The target is a flavodoxin-like domain-containing protein from Verrucomicrobiota.

Target sequence: MQKSQIFFATQTGNSQEVAEKLQEELEASGIEVGCVDMFDSDPDKISELSHLYYVVSTWGEGEPPDDSVGYFEKLKEYPDGHYAGKKFAICGLGDSGYDIFNGFGKDLESELVRLGGVGIFERVDCDIDFEELSDPWIEKIVEHEKALRAEA

Starting nanobody, numbered sequentially along the chain: QVQLQESGGGLVQAGGSLRLSCAASGRISSIYQMGWYRQAPGKERELVATINSDDLRVYADSVRGRFTIARDNAKNTVYLQMNSLNPEDTAVYYCNAVIREDEGLLLVEYWGQGTQVTVSS

A model of the two together, with the target as the first chain:
């Protein structure tokens, strides 16, 4: 059963902005998808989903935003392959002026792969001008979701 | 545009070993991930083992320690060494590959036709 969810993890609000833009563009195409902060999310609920769209910032020395740490640590507690077959895509927001560029997005991808998730789009690693890469990423996800529902 | 060719299946007695191979051919820009899934009669297809482009290896709990996944990048080939086989490993084993599109962001998933592994008691 197709059930998609948008998650964001943000320090300054930019990842939320991208996630909400994705939600808005999906809604404009008649597709209703939730958009939630990882802080307010329980990874156990991934079992009810088929498609996971993450928009995440990186902070400090490549670390997740403070509020997303609990979600990410709980993901690490599951065994390998626990969520086999779940589809995902990741949009990372970072700043190439720091030593570790988009470290959390990269770590999240590795964790989802360990859990048996299958990427459907290449991870994008946005810099401070994040719309340059996030806009095409949004467009591709909207296109994909429309195609999935046309097959139903 | 991409074809997966599996080999190495067959009949083996409990406690034995088999080595599966899967070669990807056709138009391949780069491989994001390759792996093996299996489906026993009356059961859903399940993940067995995967390996991605960063050599991250994932194993189902039921096979960890007995099965080993490896790849040969020059041949676009993945191998599954299966040791200490038991009858519960009996299934059709399917190769899976996730391949990067030349342009754009798309990752495209491909499946093999499957190879039968039968473990007699």
């Amino acid at each position: 059963m197709q059930k998609s969810q948008i998650f964001f993890a943000t320090q300054t609000g930019n990842s939320q902005e991208v996630a909400e833009k994705l939600q808005e563009e999906l809604e404009a195409s008649g597709i209703e998808v939730g958009c939630v902060d990882m802080f307010d999310s329980d990874p156990d609920k991934i079992s009810e989903l088929s498609h996971l769209y993450y928009v995440v910032s990186t902070w400090g020395e490549g670390e997740p935003p403070d509020d997303s740490v609990g979600y990410f640590e709980k993901l690490k507690e599951y065994p390998d392959g626990h969520y086999a077959g779940k589809k995902f895509a990741i949009c990372g927001l970072g700043d190439s002026g720091y030593d570790i560029f988009n470290g959390f997005g990269k770590d999240l991808e590795s964790e989802l792969v360990r859990l048996g998730g299958v990427g459907i789009f290449e991870r994008v690693d946005c810099d401070i001008d994040f719309e340059e890469l996030s806009d095409p990423w949004i467009e591709k996800i909207v296109e994909h979701e429309k195609a999935l529902r046309a097959e139903a | 545009q991409v074809q997966l060719q599996e080999s190495g299946g067959g009949l083996v007695q409990a406690g034995g070993s088999l080595r599966l191979s899967c070669a990807a051919s056709g138009r391949i820009s780069s491989i994001y991930q390759m792996g093996w899934y299996r489906q026993a009669p009356g059961k859903e297809r399940e993940l067995v083992a995967t390996i991605n482009s960063d050599d991250l290896r994932v194993y189902a709990d039921s096979v960890r320690g007995r099965f080993t996944i490896a790849r040969d990048n020059a041949k676009n080939t993945v191998y599954l060494q299966m040791n200490s086989l038991n009858p519960e490993d009996t299934a059709v084993y399917y190769c899976n590959a996730v391949i990067r599109e030349d342009e754009g962001l798309l990752l495209v998933e491909y499946w093999g036709q499957g190879t039968q592994v039968t473990v007699s008691s």

Each effect reported here reflects how a modelled interface is rated, so structures and outcomes alike are computed rather than measured.

The first variant changes Q to N at position 33, in the binder's CDR1, and is predicted to be very harmful. Q33 only grazes the target's V113, yet with the shorter amide the binder has no reliable placement. So faint a contact does not explain the loss, and the starting design remains the incumbent.

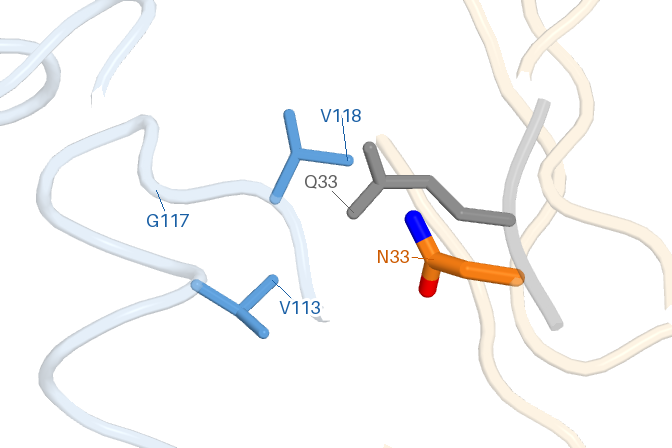
Q to N at position 33 near the target's V113, G117 and V118, with the old side chain gray, the new one orange and target residues blue. Only one of the repeated predictions is pictured each time, with dashes for its possible hydrogen bonds; a bond that most other predictions lack is treated as absent in the text.

Mutating L to W at position 105, in CDR3, is expected to reduce affinity sharply. The leucine packs against the target's F121, E122, V124 and W137. Tryptophan gives up the E122 packing but keeps the backbone hydrogen bond to that residue, and reaches the helical L133, P136 and K140. The wider contact leaves the penalty unexplained, and the mutation is set aside.

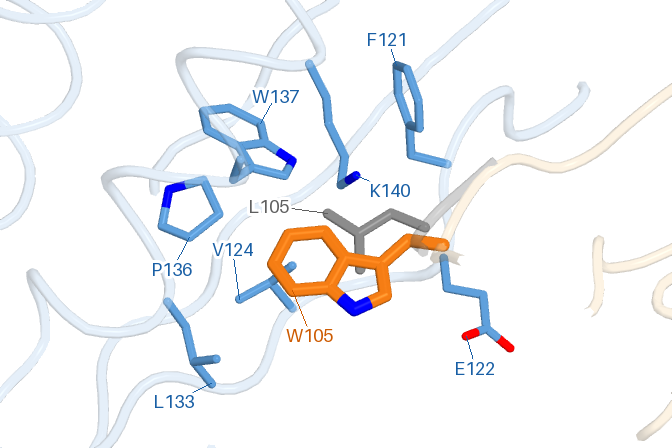
L to W at position 105, with the target's F121, E122, V124, L133, P136, W137 and K140.

With Y to G at position 59, in CDR2, the modelled interaction gets weaker. The tyrosine lies at the fringe of the target's D80. Glycine forms a backbone hydrogen bond to D80, and the binder's V58 gains contact with the target's V113. These gains may be outweighed by a looser CDR2 once the ring is gone.

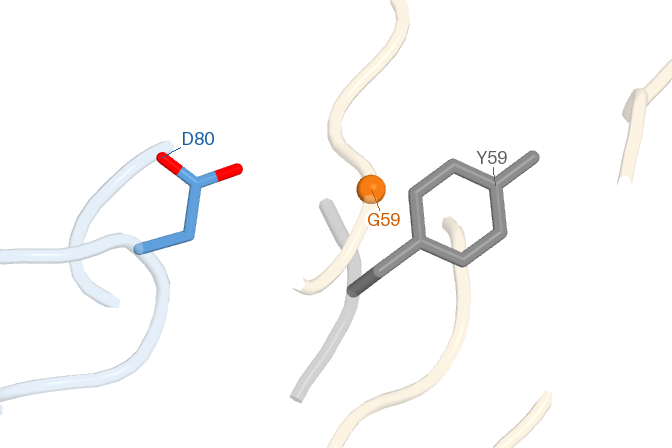
Y to G at position 59, beside the target's D80.

Next door, V to M at position 58 is computed to be strongly unfavorable. Both side chains rest against the target's D80 and R114, so the contacts show no cause. The long, flexible methionine may simply fit there less well than valine.

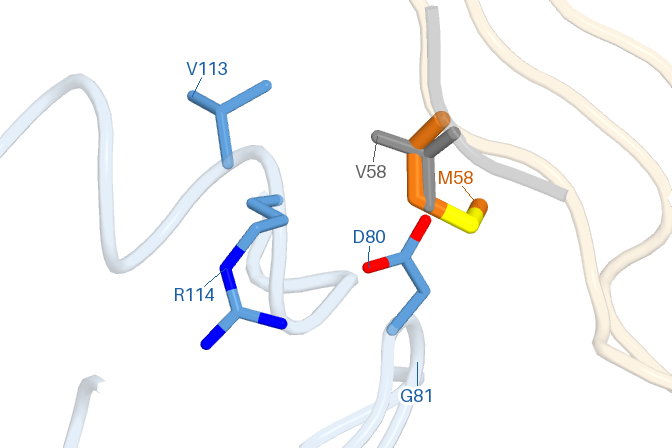
V to M at position 58, with the target's D80, G81, V113 and R114.

The CDR3 mutation L to I at position 106 is predicted to be harmless, though it brings no gain. Either isomer packs on the target's F121. The neighboring binder residue L105 loses its packing against F121, V124 and W137, at no apparent cost. The incumbent is unchanged.

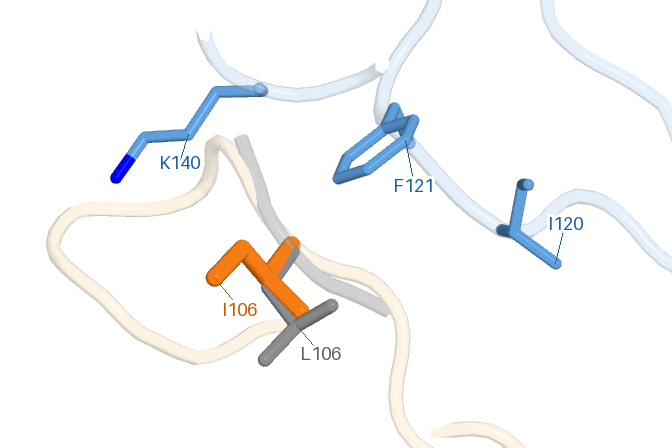
L to I at position 106, with the target's I120, F121 and K140.

One variant combines N to S at position 52 and L to F at position 56, both in CDR2, with L to A at position 107 in CDR3. The predicted effect is strongly negative, and no dependable complex emerges. In the incumbent, N52 skims the target's V113, L56 covers S110 and V113, and L107 lies along G119 to E122, with a backbone hydrogen bond to I120. Trimming L107 plausibly removes important packing, but this variant cannot separate the three mutations.

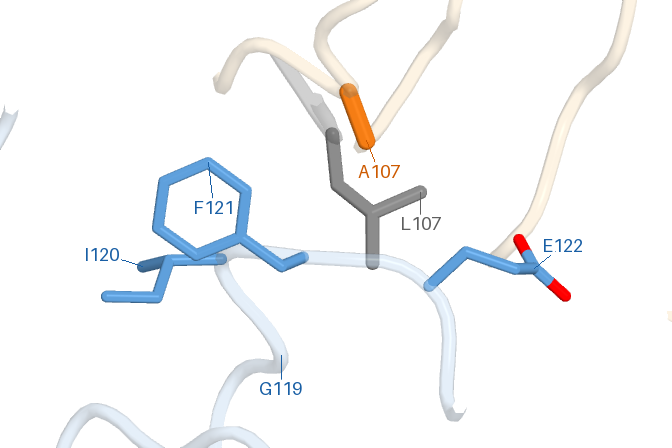
L to A at position 107, overlaid on the incumbent's pose, with the target's G119, I120, F121 and E122.

A CDR3 variant carries R to K at position 100, E to D at position 103 and L to W at position 105. It is expected to enhance affinity and becomes the incumbent. K100 keeps arginine's packing and salt bridge with the target's E122, and neither acid at 103 makes a lasting contact. W105 spreads over the target's F121, V124, P136, W137 and K140, while the binder's E109 gains contact with the target's V118. Since the tryptophan alone is predicted to be harmful, its broad nonpolar face apparently needs one or both accompanying mutations.

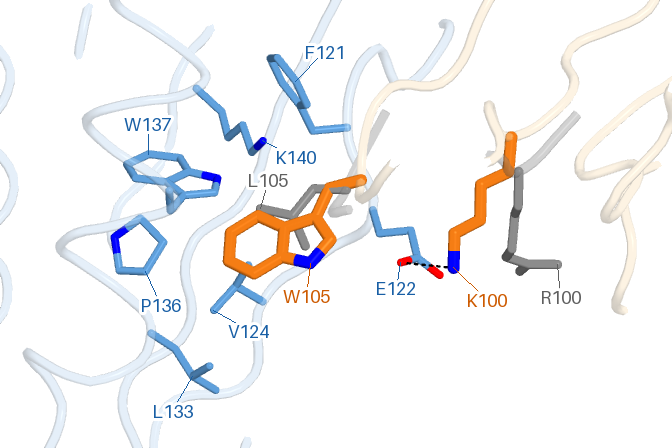
L to W at position 105 and R to K at position 100, with the target's F121, E122, V124, L133, P136, W137 and K140.

On this new background, K to N at position 100 is computed to be neutral. A hydrogen bond replaces the salt bridge and packing with the target's E122. The binder's Y32 picks up the target's G119, while W105 loses F121 and E109 loses V118. A positive charge therefore seems dispensable here, though the incumbent keeps K100.

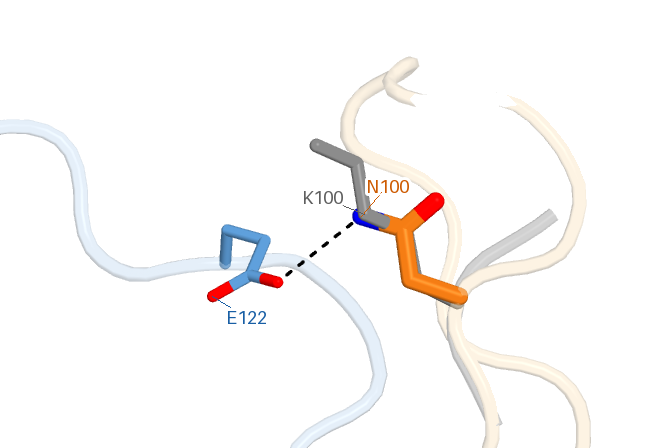
K to N at position 100, beside the target's E122.

Changing L to F at position 107 makes the modelled interaction much weaker. Phenylalanine retains the backbone bond to the target's I120 but no longer packs on G119, which the binder's Y32 now touches. The binder's W105 loses both its backbone bond to E122 and its contact with V124, and K100 stops packing on E122. The larger ring probably pushes CDR3 out of position.

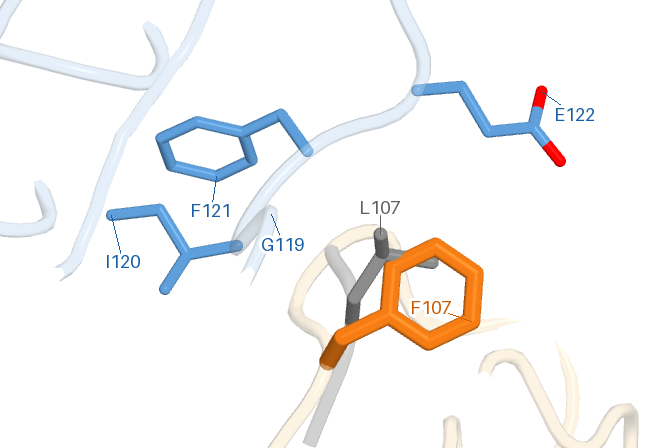
L to F at position 107, with the target's G119, I120, F121 and E122.

For V to T at position 58, the predicted effect is large and negative. Threonine has nearly valine's shape and meets the same target residues, D80 and R114. The contacts do not account for the result, but partly burying a hydroxyl in place of a methyl could be costly.

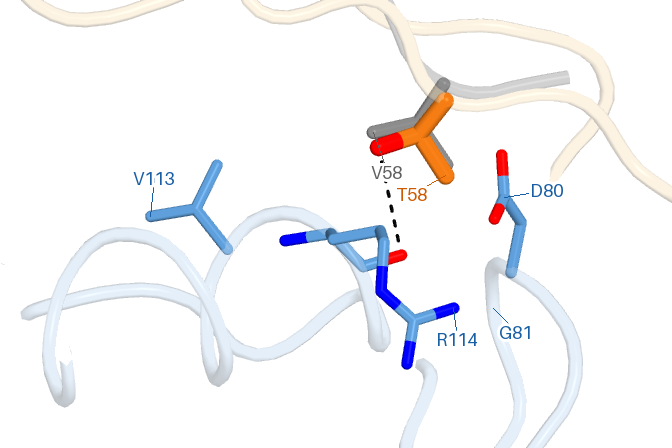
V to T at position 58, with the target's D80, G81, V113 and R114.

Together, R to I at position 57 in CDR2, K to R at position 100 and L to F at position 107 are predicted to be very harmful. Position 57 gives up a marginal contact with the target's D80, and R100 keeps the E122 salt bridge without the packing. The binder's W105 again loses its backbone bond to E122 and its contact with V124, and also leaves P136, as W105 and L106 shift toward the target's E143 and H144. The resemblance to the variant with F107 alone suggests that the ring is enough to cause the damage.

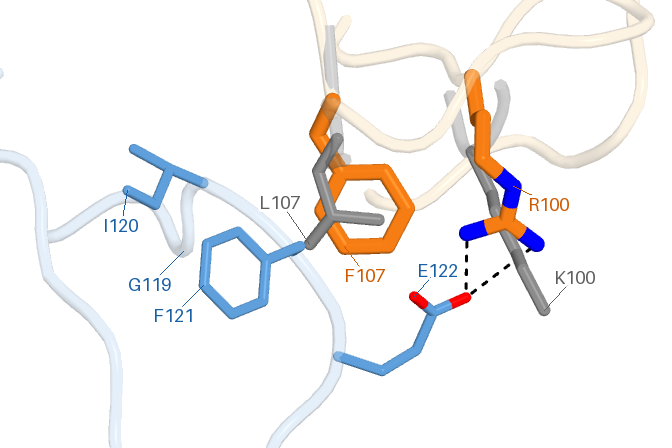
L to F at position 107 and K to R at position 100, with the target's G119, I120, F121 and E122.

Applied to the current incumbent, Q to N at position 33 is computed to be favorable and is carried forward. Glutamine brushes the target's V113 and V118, asparagine only V113. Elsewhere, the binder's Y59 gains a backbone hydrogen bond to the target's D80, and W105 trades F121 for L133. The benefit may come from a small reseating of the binder. It evidently depends on the altered CDR3, since the same mutation is strongly unfavorable in the starting design.

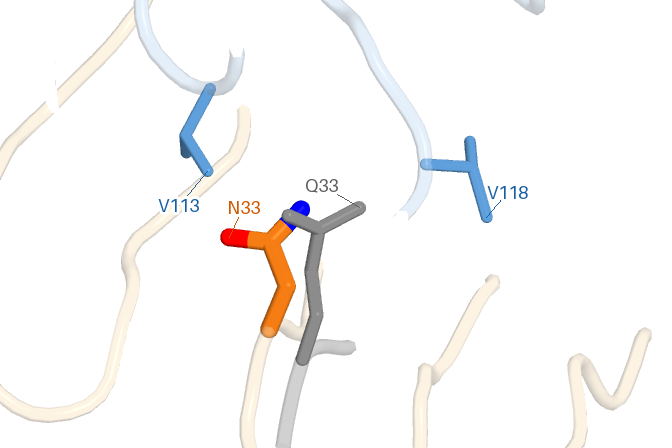
Q to N at position 33, with the target's V113 and V118.

The combination of L to Y at position 56, Y to F at position 59 and L to F at position 106 is expected to reduce affinity greatly. The incumbent uses L56 against the target's V113 and R114, the Y59 backbone against D80, and L106 against F121. The variant finds no settled binding mode. Rings in place of two leucines may crowd the interface, although no single mutation can be blamed.

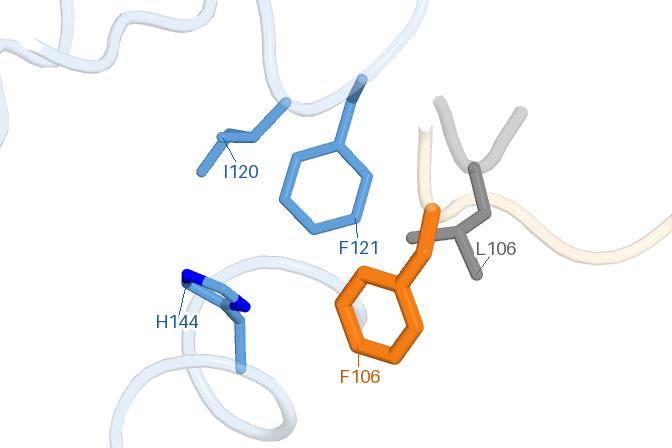
L to F at position 106, with the target's I120, F121 and H144.

Another variant joins K to F at position 100, L to W at position 106 and E to D at position 109, and is computed to be strongly unfavorable. Its placement is too uncertain to assign contacts. Phenylalanine cannot pair with the target's E122, tryptophan adds bulk beside F121, and aspartate may fall short of K87 and V118, which the glutamate reaches. Any of these could contribute.

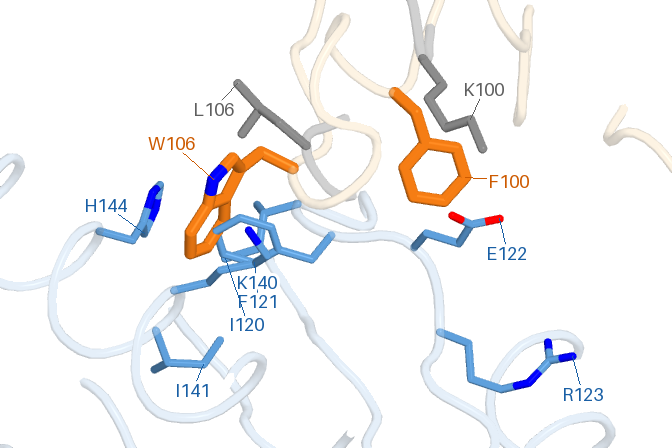
L to W at position 106 and K to F at position 100, overlaid on the incumbent's pose, with the target's I120, F121, E122, R123, K140, I141 and H144.

With L to T at position 107, the modelled interaction gets far weaker, and no reliable pose remains. Threonine is shorter and more polar than leucine, and presumably cannot cover the target's G119 to E122 or support the backbone bond to I120.

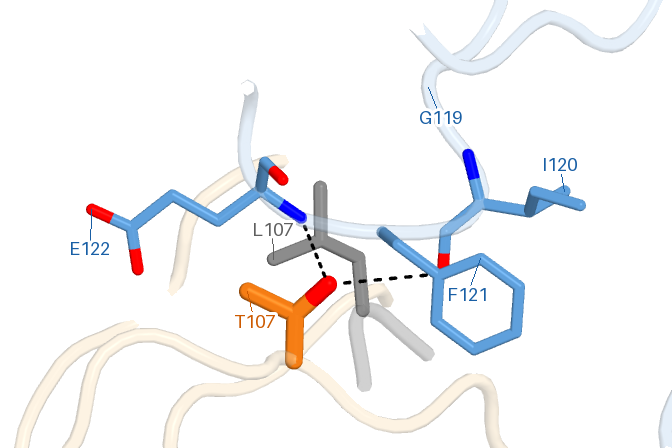
L to T at position 107, with the target's G119, I120, F121 and E122.

The mutation G to L at position 104, in CDR3, is predicted to be helpful and yields a new incumbent. Glycine scarcely reaches the target's E122, whereas leucine packs on K140, probably along its aliphatic stem. The binder's W105 regains packing with the target's F121 and E122. K100 loses its salt bridge to E122, which again suggests that packing matters more here than that charge pair.

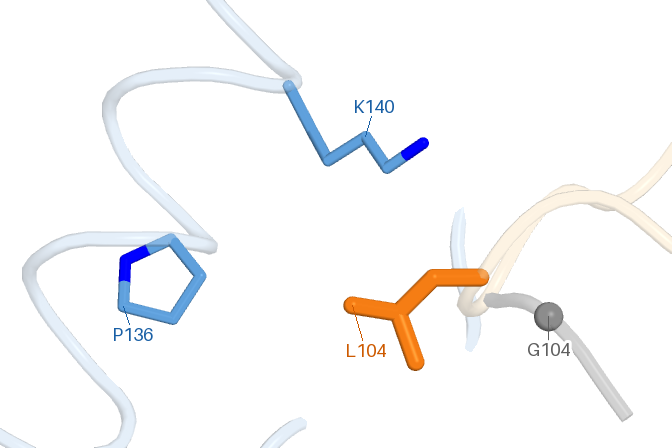
G to L at position 104, with the target's P136 and K140.

Taken alone, L to A at position 107 has a strongly negative predicted effect. A methyl group cannot replace leucine's packing along the target's G119 to E122, and the binder has no convincing placement. Alongside threonine and phenylalanine, this points to a need for a nonpolar side chain of closely matched size.

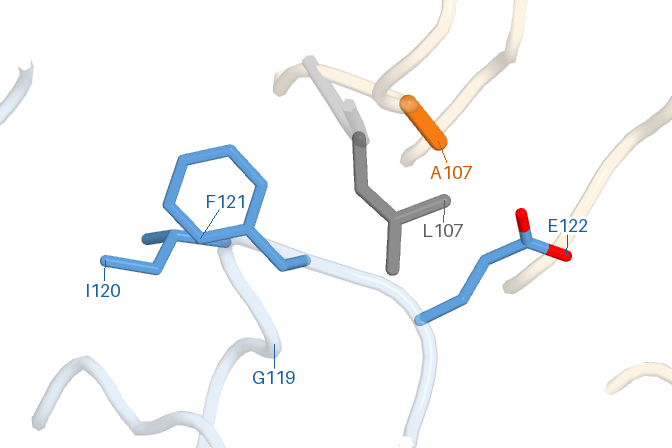
L to A at position 107, overlaid on the incumbent's pose, with the target's G119, I120, F121 and E122.

Mutating V to K at position 58 is expected to reduce affinity steeply, and leaves the complex poorly defined. Lysine could in principle pair with the target's D80, but it also brings a long, positive side chain next to R114. As with methionine and threonine, the site appears to prefer something compact and nonpolar.

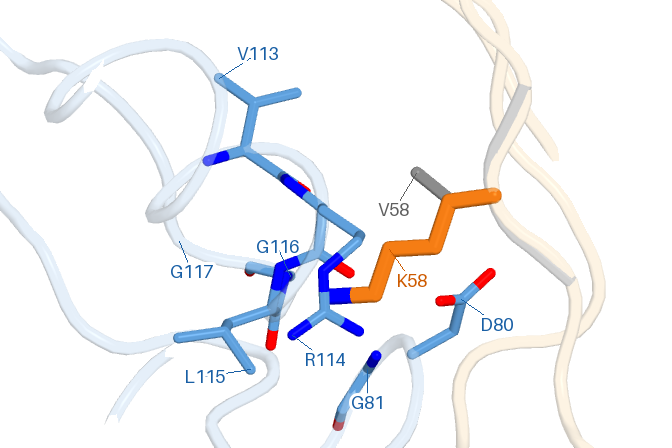
V to K at position 58, overlaid on the incumbent's pose, with the target's D80, G81, V113, R114, L115, G116 and G117.

The best design overall carries N33, K100, D103, L104 and W105. Its modelled interaction is much stronger than that of the starting design, and its interface is predicted with confidence.

Final sequence: QVQLQESGGGLVQAGGSLRLSCAASGRISSIYNMGWYRQAPGKERELVATINSDDLRVYADSVRGRFTIARDNAKNTVYLQMNSLNPEDTAVYYCNAVIKEDDLWLLVEYWGQGTQVTVSS

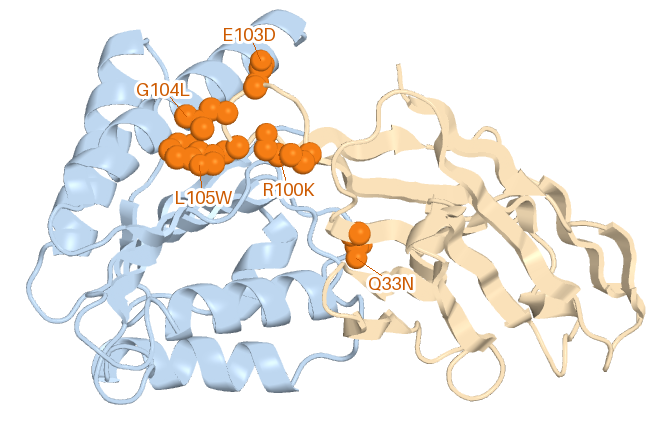
The final complex, with the target pale blue, the binder pale orange and side chains that differ from the start as orange spheres.

The predictions favor a CDR3 that lies along the target's G119 to E122, held by backbone hydrogen bonds from binder position 107 to I120 and from 105 to E122. Position 107 needs leucine's size and nonpolar character, while 106 accepts leucine or isoleucine against F121. Tryptophan at 105 spans the target's F121, V124 and the helix from L133 to K140, but is favored only in company with K100, D103 or both. Leucine at 104 adds packing on K140. Near the target's E122, which the binder's Y32 also hydrogen bonds, position 100 can be lysine or a neutral amide.

On the CDR2 side, the favored design keeps L56 against the target's V113 and R114, and V58 against D80 and R114. The Y59 backbone and the framework's R64 also engage D80, and the framework's L47 rests on A84. Asparagine at 33 is favored only with the altered CDR3. The predictions argue against smaller, polar or aromatic residues at 107, longer or polar ones at 58, and glycine at 59. They also counsel caution with rings at 56 and 106, which appear only in unfavorable combinations.